The starting design is an 86-residue helical minibinder that rests its first two helices against a GCN5-related N-acetyltransferase from Flavobacteriaceae.

Target sequence, possibly one domain of the protein: MEFLISTDKDKLDIPKIHEEVASTYWGKGRSMEQTLMTIEKSVCFGMYAENGEQIAYTRIMTDGLVFAYIMDVVVFDPYKGKGLGKKLIKHILDRPDVSKVNTVALKTKDAHSFYETLGFKRIGDSEMWMSIDRVKYD

Starting binder: MSKKEKIRKKIERILKEIKQLFKEASGSDFERKLIVQYLRNVIEYNVRDPESFKIMMEVLKNFNSLTYDEAYKKLKKGFEAYLRAQ

Predicted structure:
């Protein structure tokens, strides 16, 4: 399947991004205004088919040096199960401005093995990481 | 459910979302740009009537000269006219 990945926010399919993220366990209850705020504050990656249709989305927050945090990884429903999520994340990790970042992190409830295929490791038993986590998942 | 009833329900959800967005919006210039983009996407996906489409796109062209309340009222009238034509 031919595709293009772009960080051009003018190309984003905002209603579809909102719908897809709001259907996830981490994004349910998110208002449109909140979705727009996350887009404004992030580097947003869209994956697009040859016909221009958006087929996947993710966003990162990063200073380009020390830390990058990956959020809202979604492959849109008609395109799930085709390995597109892996291609999207690998593209991001291979970017010059991310490949040099000291720490790339994310949170996942149930996709640990997927991210392990991309080189991520669980942070369990970490002596160096400290957090306050106010999110509850049912 | 009839086709017109499905369209009516979708328009109702769209208008509710727009109203809530306009109530919550901070009013920054960049946020307004994203709002216009969101509205353009919604209109392009849902409004099939060329006349209604053109009228609604004119609202977006003039968006920065409207208050959110004025813009909502114009968009609501446009969606309601589109629904009546179905």
């Amino acid at each position: 399947m031919e595709f293009l990945i772009s960080t051009d926010k003018d190309k984003l399919d905002i209603p579809k991004i909102h719908e897809e993220v709001a259907s996830t366990y981490w994004g349910k209850g998110r208002s449109m205004e909140q979705t727009l705020m996350t887009i404004e504050k992030s580097v947003c990656f869209g994956m697009y088919a040859e016909n221009g249709e958006q087929i996947a989305y993710t966003r990162i927050m990063t200073d380009g040096l020390v830390f990058a945090y990956i959020m809202d990884v979604v492959v849109f429903d008609p395109y799930k199960g085709k390995g597109l999520g892996k291609k999207l994340i690998k593209h991001i990790l291979d970017r010059p401005d991310v490949s040099k970042v000291n720490t790339v992190a994310l949170k996942t409830k149930d996709a640990h093995s997927f991210y392990e295929t991309l080189g991520f490791k669980r942070i369990g038993d970490s002596e160096m990481w400290m957090s306050i986590d106010r999110v509850k998942y049912d | 459910m009839s086709k017109k009833e499905k369209i009516r329900k979708k328009i109702e959800r769209i208008l509710k979302e727009i109203k809530q967005l306009f109530k919550e919006a901070s009013g920054s210039d960049f946020e307004r740009k994203l709002i216009v983009q969101y509205l353009r996407n919604v209109i392009e996906y849902n409004v099939r009537d060329p006349e209604s489409f053109k009228i609604m796109m004119e609202v977006l062209k003039n968006f920065n000269s409207l208050t959110y309340d004025e813009a909502y009222k114009k968009l609501k009238k446009g969606f309601e006219a589109y629904l009546r034509a179905q």

Every structure and every effect on binding described here comes from computation, and none has been measured.

The binder's second helix makes most of the contacts. Its Leu34 and Tyr38, joined by Leu21 from the first helix, cover a nonpolar patch formed by the target's Ile14, Pro15, Met32, Leu36 and Ile39. Binder Gln37 and Asn41 hydrogen-bond to the target's backbone, and the target's acidic Asp10, Asp13, Glu33 and Glu40 border the site. Each round alters the reference, meaning the best design so far, and is judged against it.

## Round 1: Lys33Glu and Gln37Asn

Binder Lys33 forms a salt bridge with target Asp10, while Gln37 hydrogen-bonds to the target backbone at Lys9, Asp10 and Leu12. What happens when Lys33Glu reverses a charge and Gln37Asn shortens an amide side chain?

The pair ranks far worse, and no bound arrangement can be modelled with confidence. Repulsion from Asp10 and lost reach are both plausible causes, but this round cannot separate them.

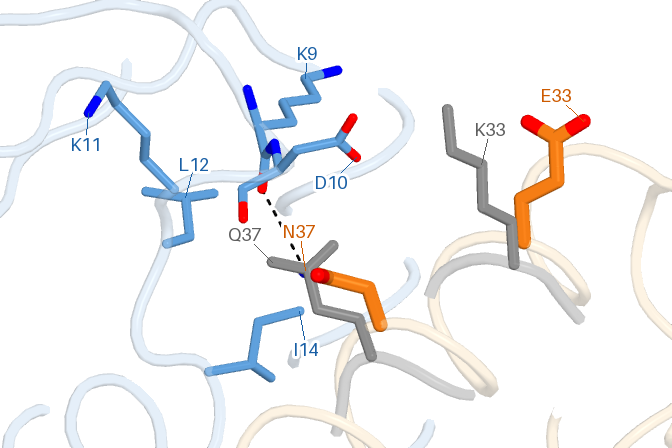
Lys33Glu and Gln37Asn near target Lys9, Asp10 and Leu12, with old side chains gray, new ones orange and target residues blue. In every panel, a dashed line is a polar contact in that particular model; the text follows the consensus of the predictions, so the two can differ.

## Round 2: Tyr45Lys

Farther along the second helix, Tyr45 leans on target Asp13 and hydrogen-bonds to it. How does Tyr45Lys fare, trading a ring for a positive charge?

It is predicted to bind more tightly and becomes the reference. Lys45 makes a salt bridge with Asp13, which probably suits the carboxylate better than a neutral hydroxyl does. The gain comes even though binder Lys33 loses its bridge to Asp10 in this model.

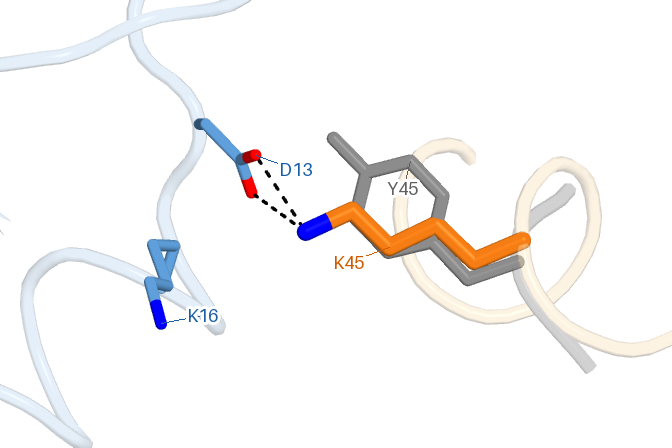
Tyr45Lys beside target Asp13 and Lys16.

## Round 3: Leu21Phe and Glu24Asp

On the first helix, Leu21 touches target Met32, Glu33 and Leu36. Binder Glu24 hydrogen-bonds to target Ser31 and lies against the similarly charged Glu33. What do Leu21Phe and Glu24Asp do together?

Predicted binding is much weaker, with no reliable placement on the target. The ring may crowd the patch, or aspartate may fall short of Ser31, so neither can be blamed alone.

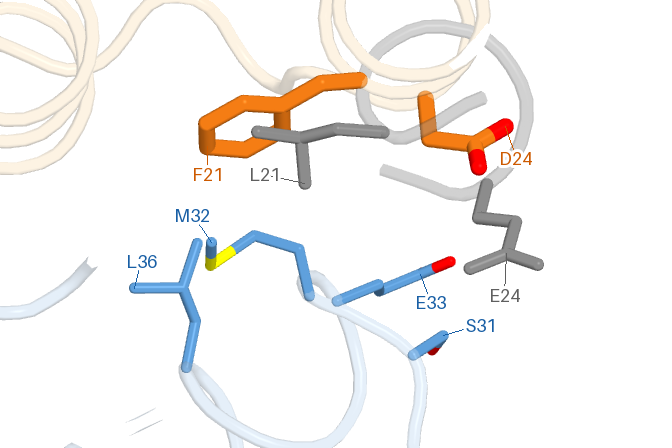
Leu21Phe and Glu24Asp with target Ser31, Met32, Glu33 and Leu36.

## Round 4: Leu34Tyr

Leu34, on the second helix, nestles against target Leu36, Ile39 and Glu40. How does this surface respond to the larger side chain of Leu34Tyr?

The design ranks far worse, and its position on the target becomes uncertain. A space that fits a compact, nonpolar leucine probably cannot take a long ring with a polar tip.

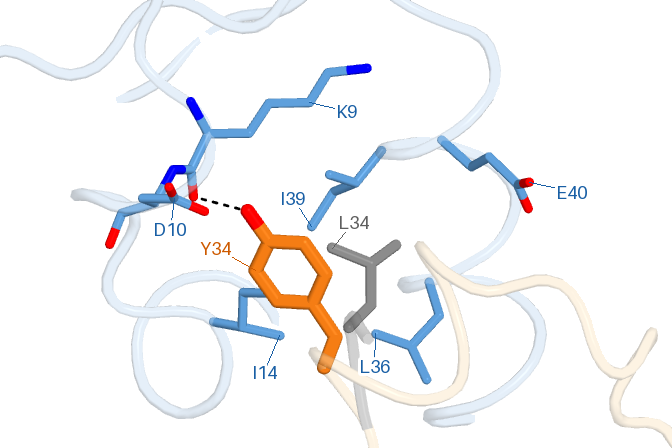
Leu34Tyr among target Ile14, Leu36, Ile39 and Glu40.

## Round 5: Gln37Arg

Besides bonding to the target's backbone, binder Gln37 rests on target Asp10 and Ile14. With that acid nearby, what does Gln37Arg bring?

The variant is predicted to bind far more weakly and yields no trustworthy complex. Glutamine both donates and accepts hydrogen bonds, whereas the longer arginine side chain only donates, and it likely fits this stretch of backbone poorly.

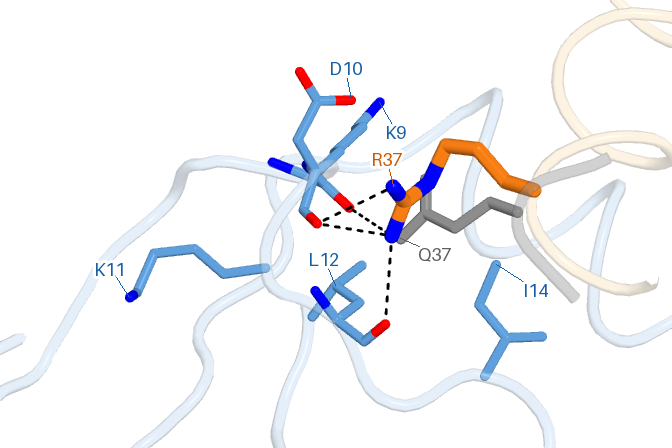
Gln37Arg near target Lys9, Asp10, Leu12 and Ile14.

## Round 6: Glu24Gly

Binder Glu24 has a hydrogen bond to target Ser31, but also a like charge close by in target Glu33. Which way does the balance tip when Glu24Gly removes the side chain?

It tips toward weaker predicted binding. Gly24 loses the bond and only grazes Glu33. The lost contacts, perhaps with glycine's tendency to loosen a helix, seem to outweigh any relief from repulsion.

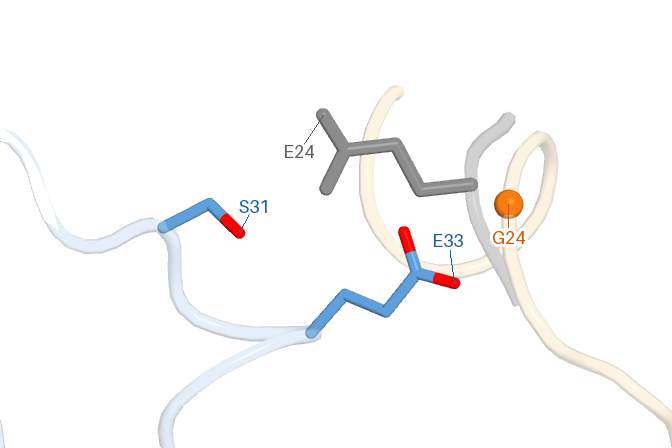
Glu24Gly opposite target Ser31 and Glu33.

## Round 7: Ile35Thr and Tyr38Val

On the second helix, Ile35 hardly reaches target Leu36, while Tyr38 spreads over target Ile14, Pro15 and Met32. What follows from shrinking both, with Ile35Thr and Tyr38Val?

This design ranks far worse, without a dependable binding geometry. Valine probably cannot span the surface the ring covers, although the threonine may contribute too.

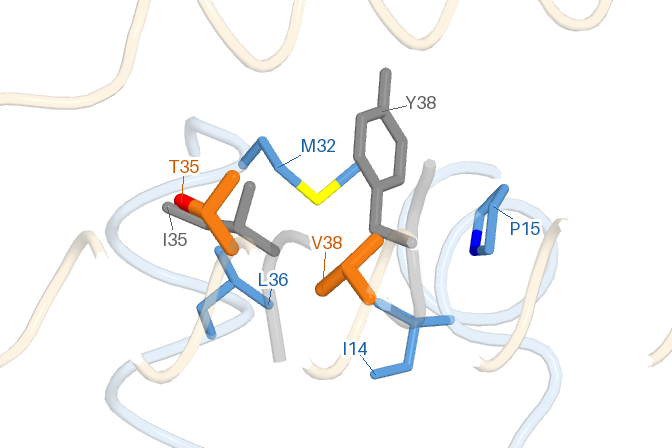
Ile35Thr and Tyr38Val with target Ile14, Pro15, Met32 and Leu36.

## Round 8: Phe30Gln and Tyr82Asp

Phe30, early in the second helix, lies against target Glu40. Tyr82, on the binder's fourth helix, has no lasting contact with the target. How do Phe30Gln and Tyr82Asp affect the ranking?

The design ranks better, and both substitutions join Lys45 in the reference. Gln30 still rests on Glu40, and Asp82 makes no steady contact. An amide may be a better neighbor for the acid than a phenyl ring, but the gain cannot be assigned to either change.

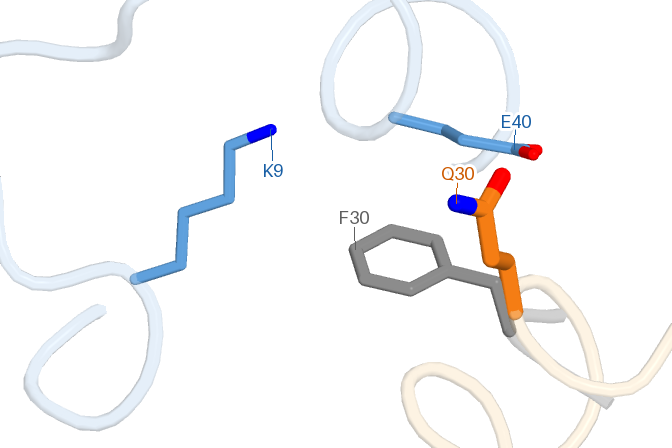
Phe30Gln beside target Lys9 and Glu40.

## Round 9: Leu34Arg and Asn41Glu

Binder Leu34 meets target Leu36, Ile39 and Glu40, while binder Asn41 bonds to the backbone of target Ile14 and touches Pro15. What if Leu34Arg and Asn41Glu put charges at both positions?

Binding is predicted to be far worse, and no convincing complex emerges. Burying arginine against nonpolar residues is probably costly, and glutamate cannot donate a hydrogen bond as asparagine can. Either could be responsible.

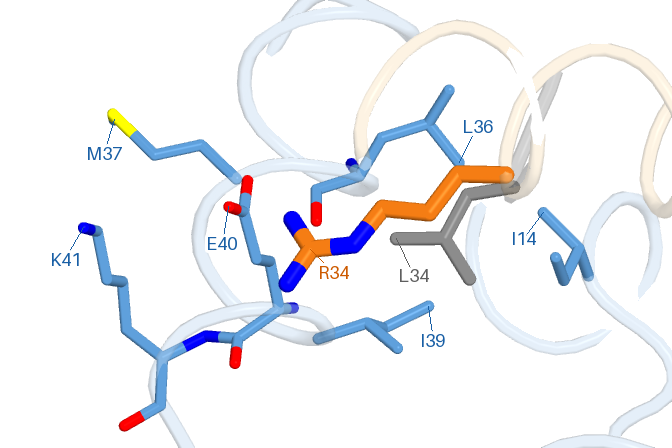
Leu34Arg, laid onto the earlier design's pose, near target Leu36, Ile39 and Glu40.

## Round 10: Ile35Phe

Binder Ile35 makes only glancing contact with target Leu36. What comes of extending it with Ile35Phe?

The variant ranks far worse and cannot be placed reliably. So slight an original contact does not explain this, though the ring might disturb the packing of the binder's own helices.

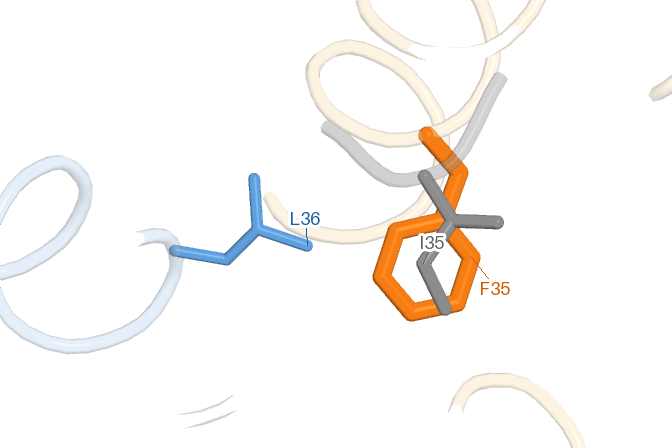
Ile35Phe next to target Leu36.

## Round 11: Gln30Lys

The reference's Gln30 sits against target Glu40. Does an opposite charge, through Gln30Lys, help or hurt?

The lysine version is predicted to bind more weakly. Lys30 touches Glu40 but forms no salt bridge, so it may pay for shedding water without gaining a well-placed partner.

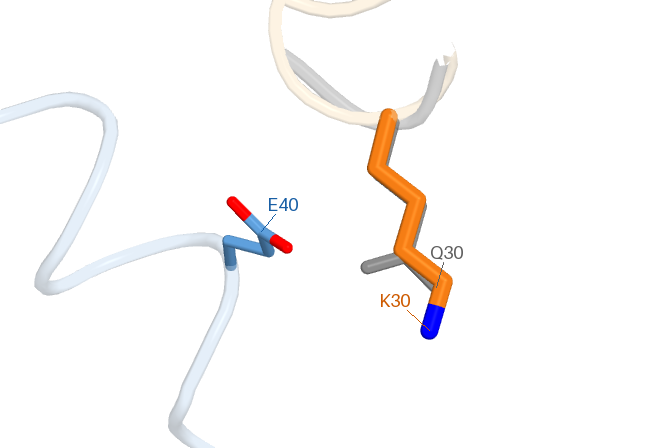
Gln30Lys facing target Glu40.

## Round 12: Gln30Arg and Gln37Asn

Binder Gln30 contacts target Glu40, and binder Gln37 now bonds to the target backbone at Lys9 and Leu12. Where do Gln30Arg and Gln37Asn leave the design?

They leave it ranking far worse. Arg30 rests on Glu40 without a salt bridge. Asn37 bonds to the backbone of Lys9 and Asp10 but misses Leu12, and binder Asn41 loses its bond to target Ile14. The disrupted backbone bonding is a likely cause, though arginine may share the blame.

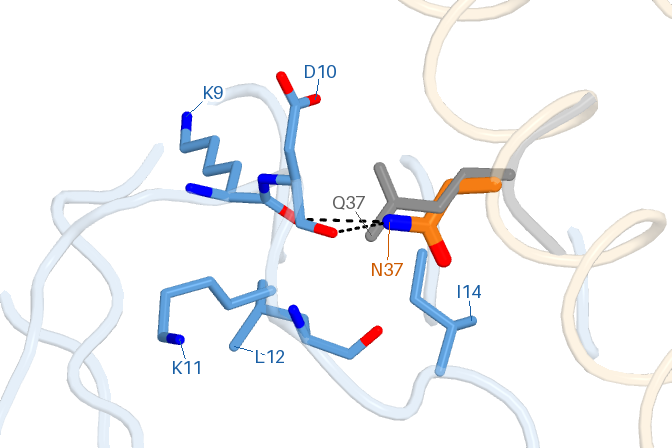
Gln37Asn alongside target Lys9, Asp10, Leu12 and Ile14.

## Round 13: Lys33Tyr

In the current reference, Lys33 scarcely brushes target Asp10. What does Lys33Tyr change?

Predicted binding gets worse, even though Tyr33 lies against Asp10 and hydrogen-bonds to it. These contacts do not account for the loss. Perhaps lysine's charge helps near this acidic surface even at a distance.

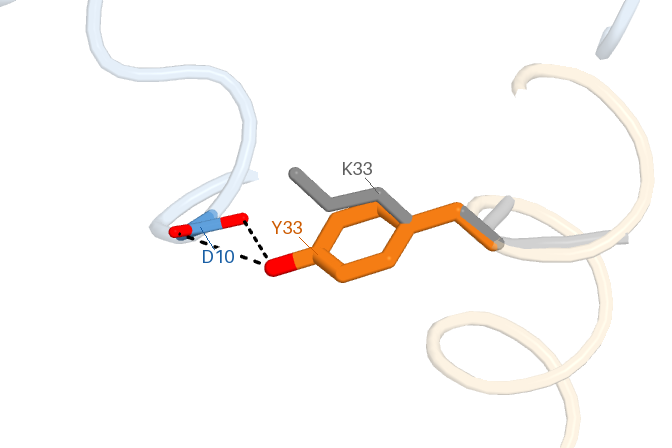
Lys33Tyr beside target Asp10.

## Round 14: Tyr38Phe

Binder Tyr38 covers target Ile14, Pro15 and Met32. Tyr38Phe keeps the ring and removes the hydroxyl, so how does it compare?

It is predicted to bind far more weakly. Phe38 touches the same target residues, which leaves the drop unexplained. The hydroxyl may help orient the ring or interact with water, but that is conjecture.

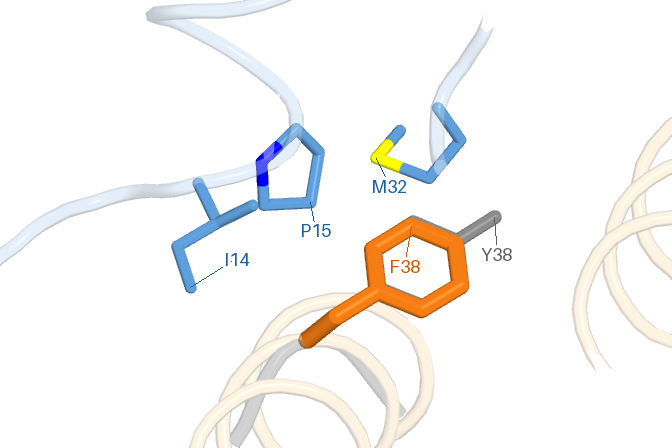
Tyr38Phe against target Ile14, Pro15 and Met32.

## Round 15: Ile35Thr

Binder Ile35 lies just within reach of target Leu36. What does Ile35Thr do alone, with Tyr38 left in place?

The design ranks far worse, while Thr35 still only skims Leu36. Since both a larger ring and a smaller polar group fare badly here, isoleucine may support the binder's own fold, a role that target contacts would not reveal.

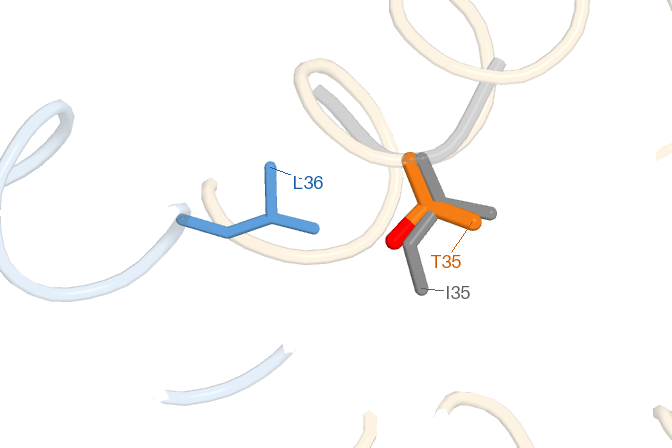
Ile35Thr near target Leu36.

## Round 16: Asn41Trp

Binder Asn41 hydrogen-bonds to the backbone of target Ile14 and leans on Pro15. How does the much larger side chain of Asn41Trp fare?

It ranks worse. Trp41 spreads across target Leu12, Asp13 and Pro15 and bonds to the backbone of Leu12, but gives up the bond to Ile14. The added surface apparently does not repay that loss.

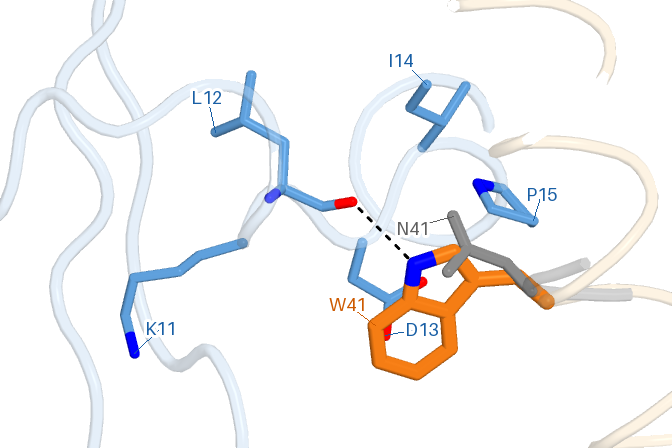
Asn41Trp with target Leu12, Asp13, Ile14 and Pro15.

## Round 17: Asn41Gln

The reference still has Asn41, bonded to the target backbone at Ile14 and touching Pro15. What happens when Asn41Gln moves the amide outward by one carbon?

The design is predicted to bind better and becomes the reference. Gln41 keeps the Ile14 bond, adds one to the backbone of target Leu12, and rests on Asp13 and Pro15. The extra reach seems to let one amide engage both backbone sites.

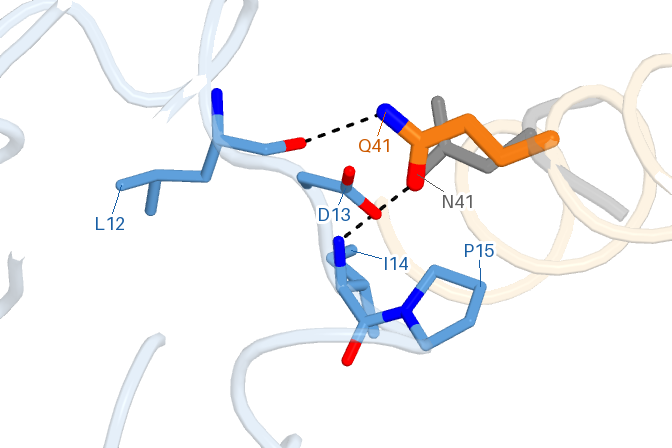
Asn41Gln beside target Leu12, Asp13, Ile14 and Pro15.

## What this target wants

The best design overall carries Phe30Gln, Asn41Gln, Tyr45Lys and Tyr82Asp. It ranks far better than the start, and its confidently modelled interface again includes the salt bridge from binder Lys33 to target Asp10.

Final binder: MSKKEKIRKKIERILKEIKQLFKEASGSDQERKLIVQYLRQVIEKNVRDPESFKIMMEVLKNFNSLTYDEAYKKLKKGFEADLRAQ

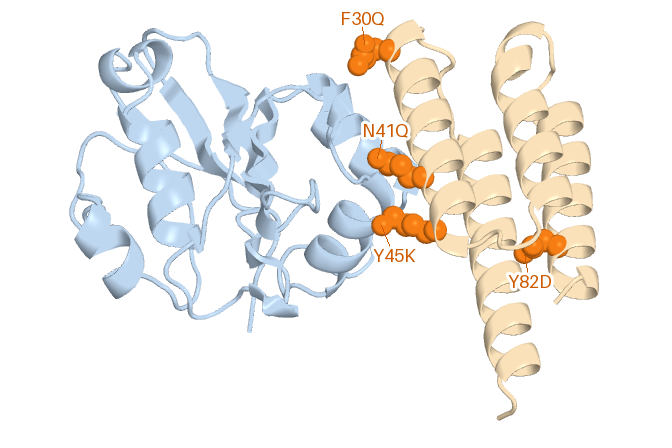
The final complex, with the target pale blue, the binder pale orange and side chains that differ from the start as orange spheres.

The predictions favor a binder that covers the target's nonpolar patch with Leu21, Leu34 and Tyr38, and keeps Ile35 beside them despite its marginal contact. They also favor glutamines at binder positions 37 and 41, whose amides appear to have the reach needed for the target backbone between Lys9 and Ile14.

Around the rim, the preferred binder has Lys33 and Lys45 facing target Asp10 and Asp13, and Glu24 bonded to target Ser31. Neutral Gln30 ranks above lysine opposite target Glu40, so a nearby acid does not always call for a positive charge. Its advantage over phenylalanine is seen only together with Tyr82Asp.

The predictions argue against tyrosine at binder position 33 or 34, arginine at 37, tryptophan at 41, glycine at 24, and phenylalanine or threonine at 35. Even removing the hydroxyl of Tyr38 carries a large predicted cost. They reward keeping the nonpolar center intact while matching the length and charge of the surrounding polar side chains to their partners.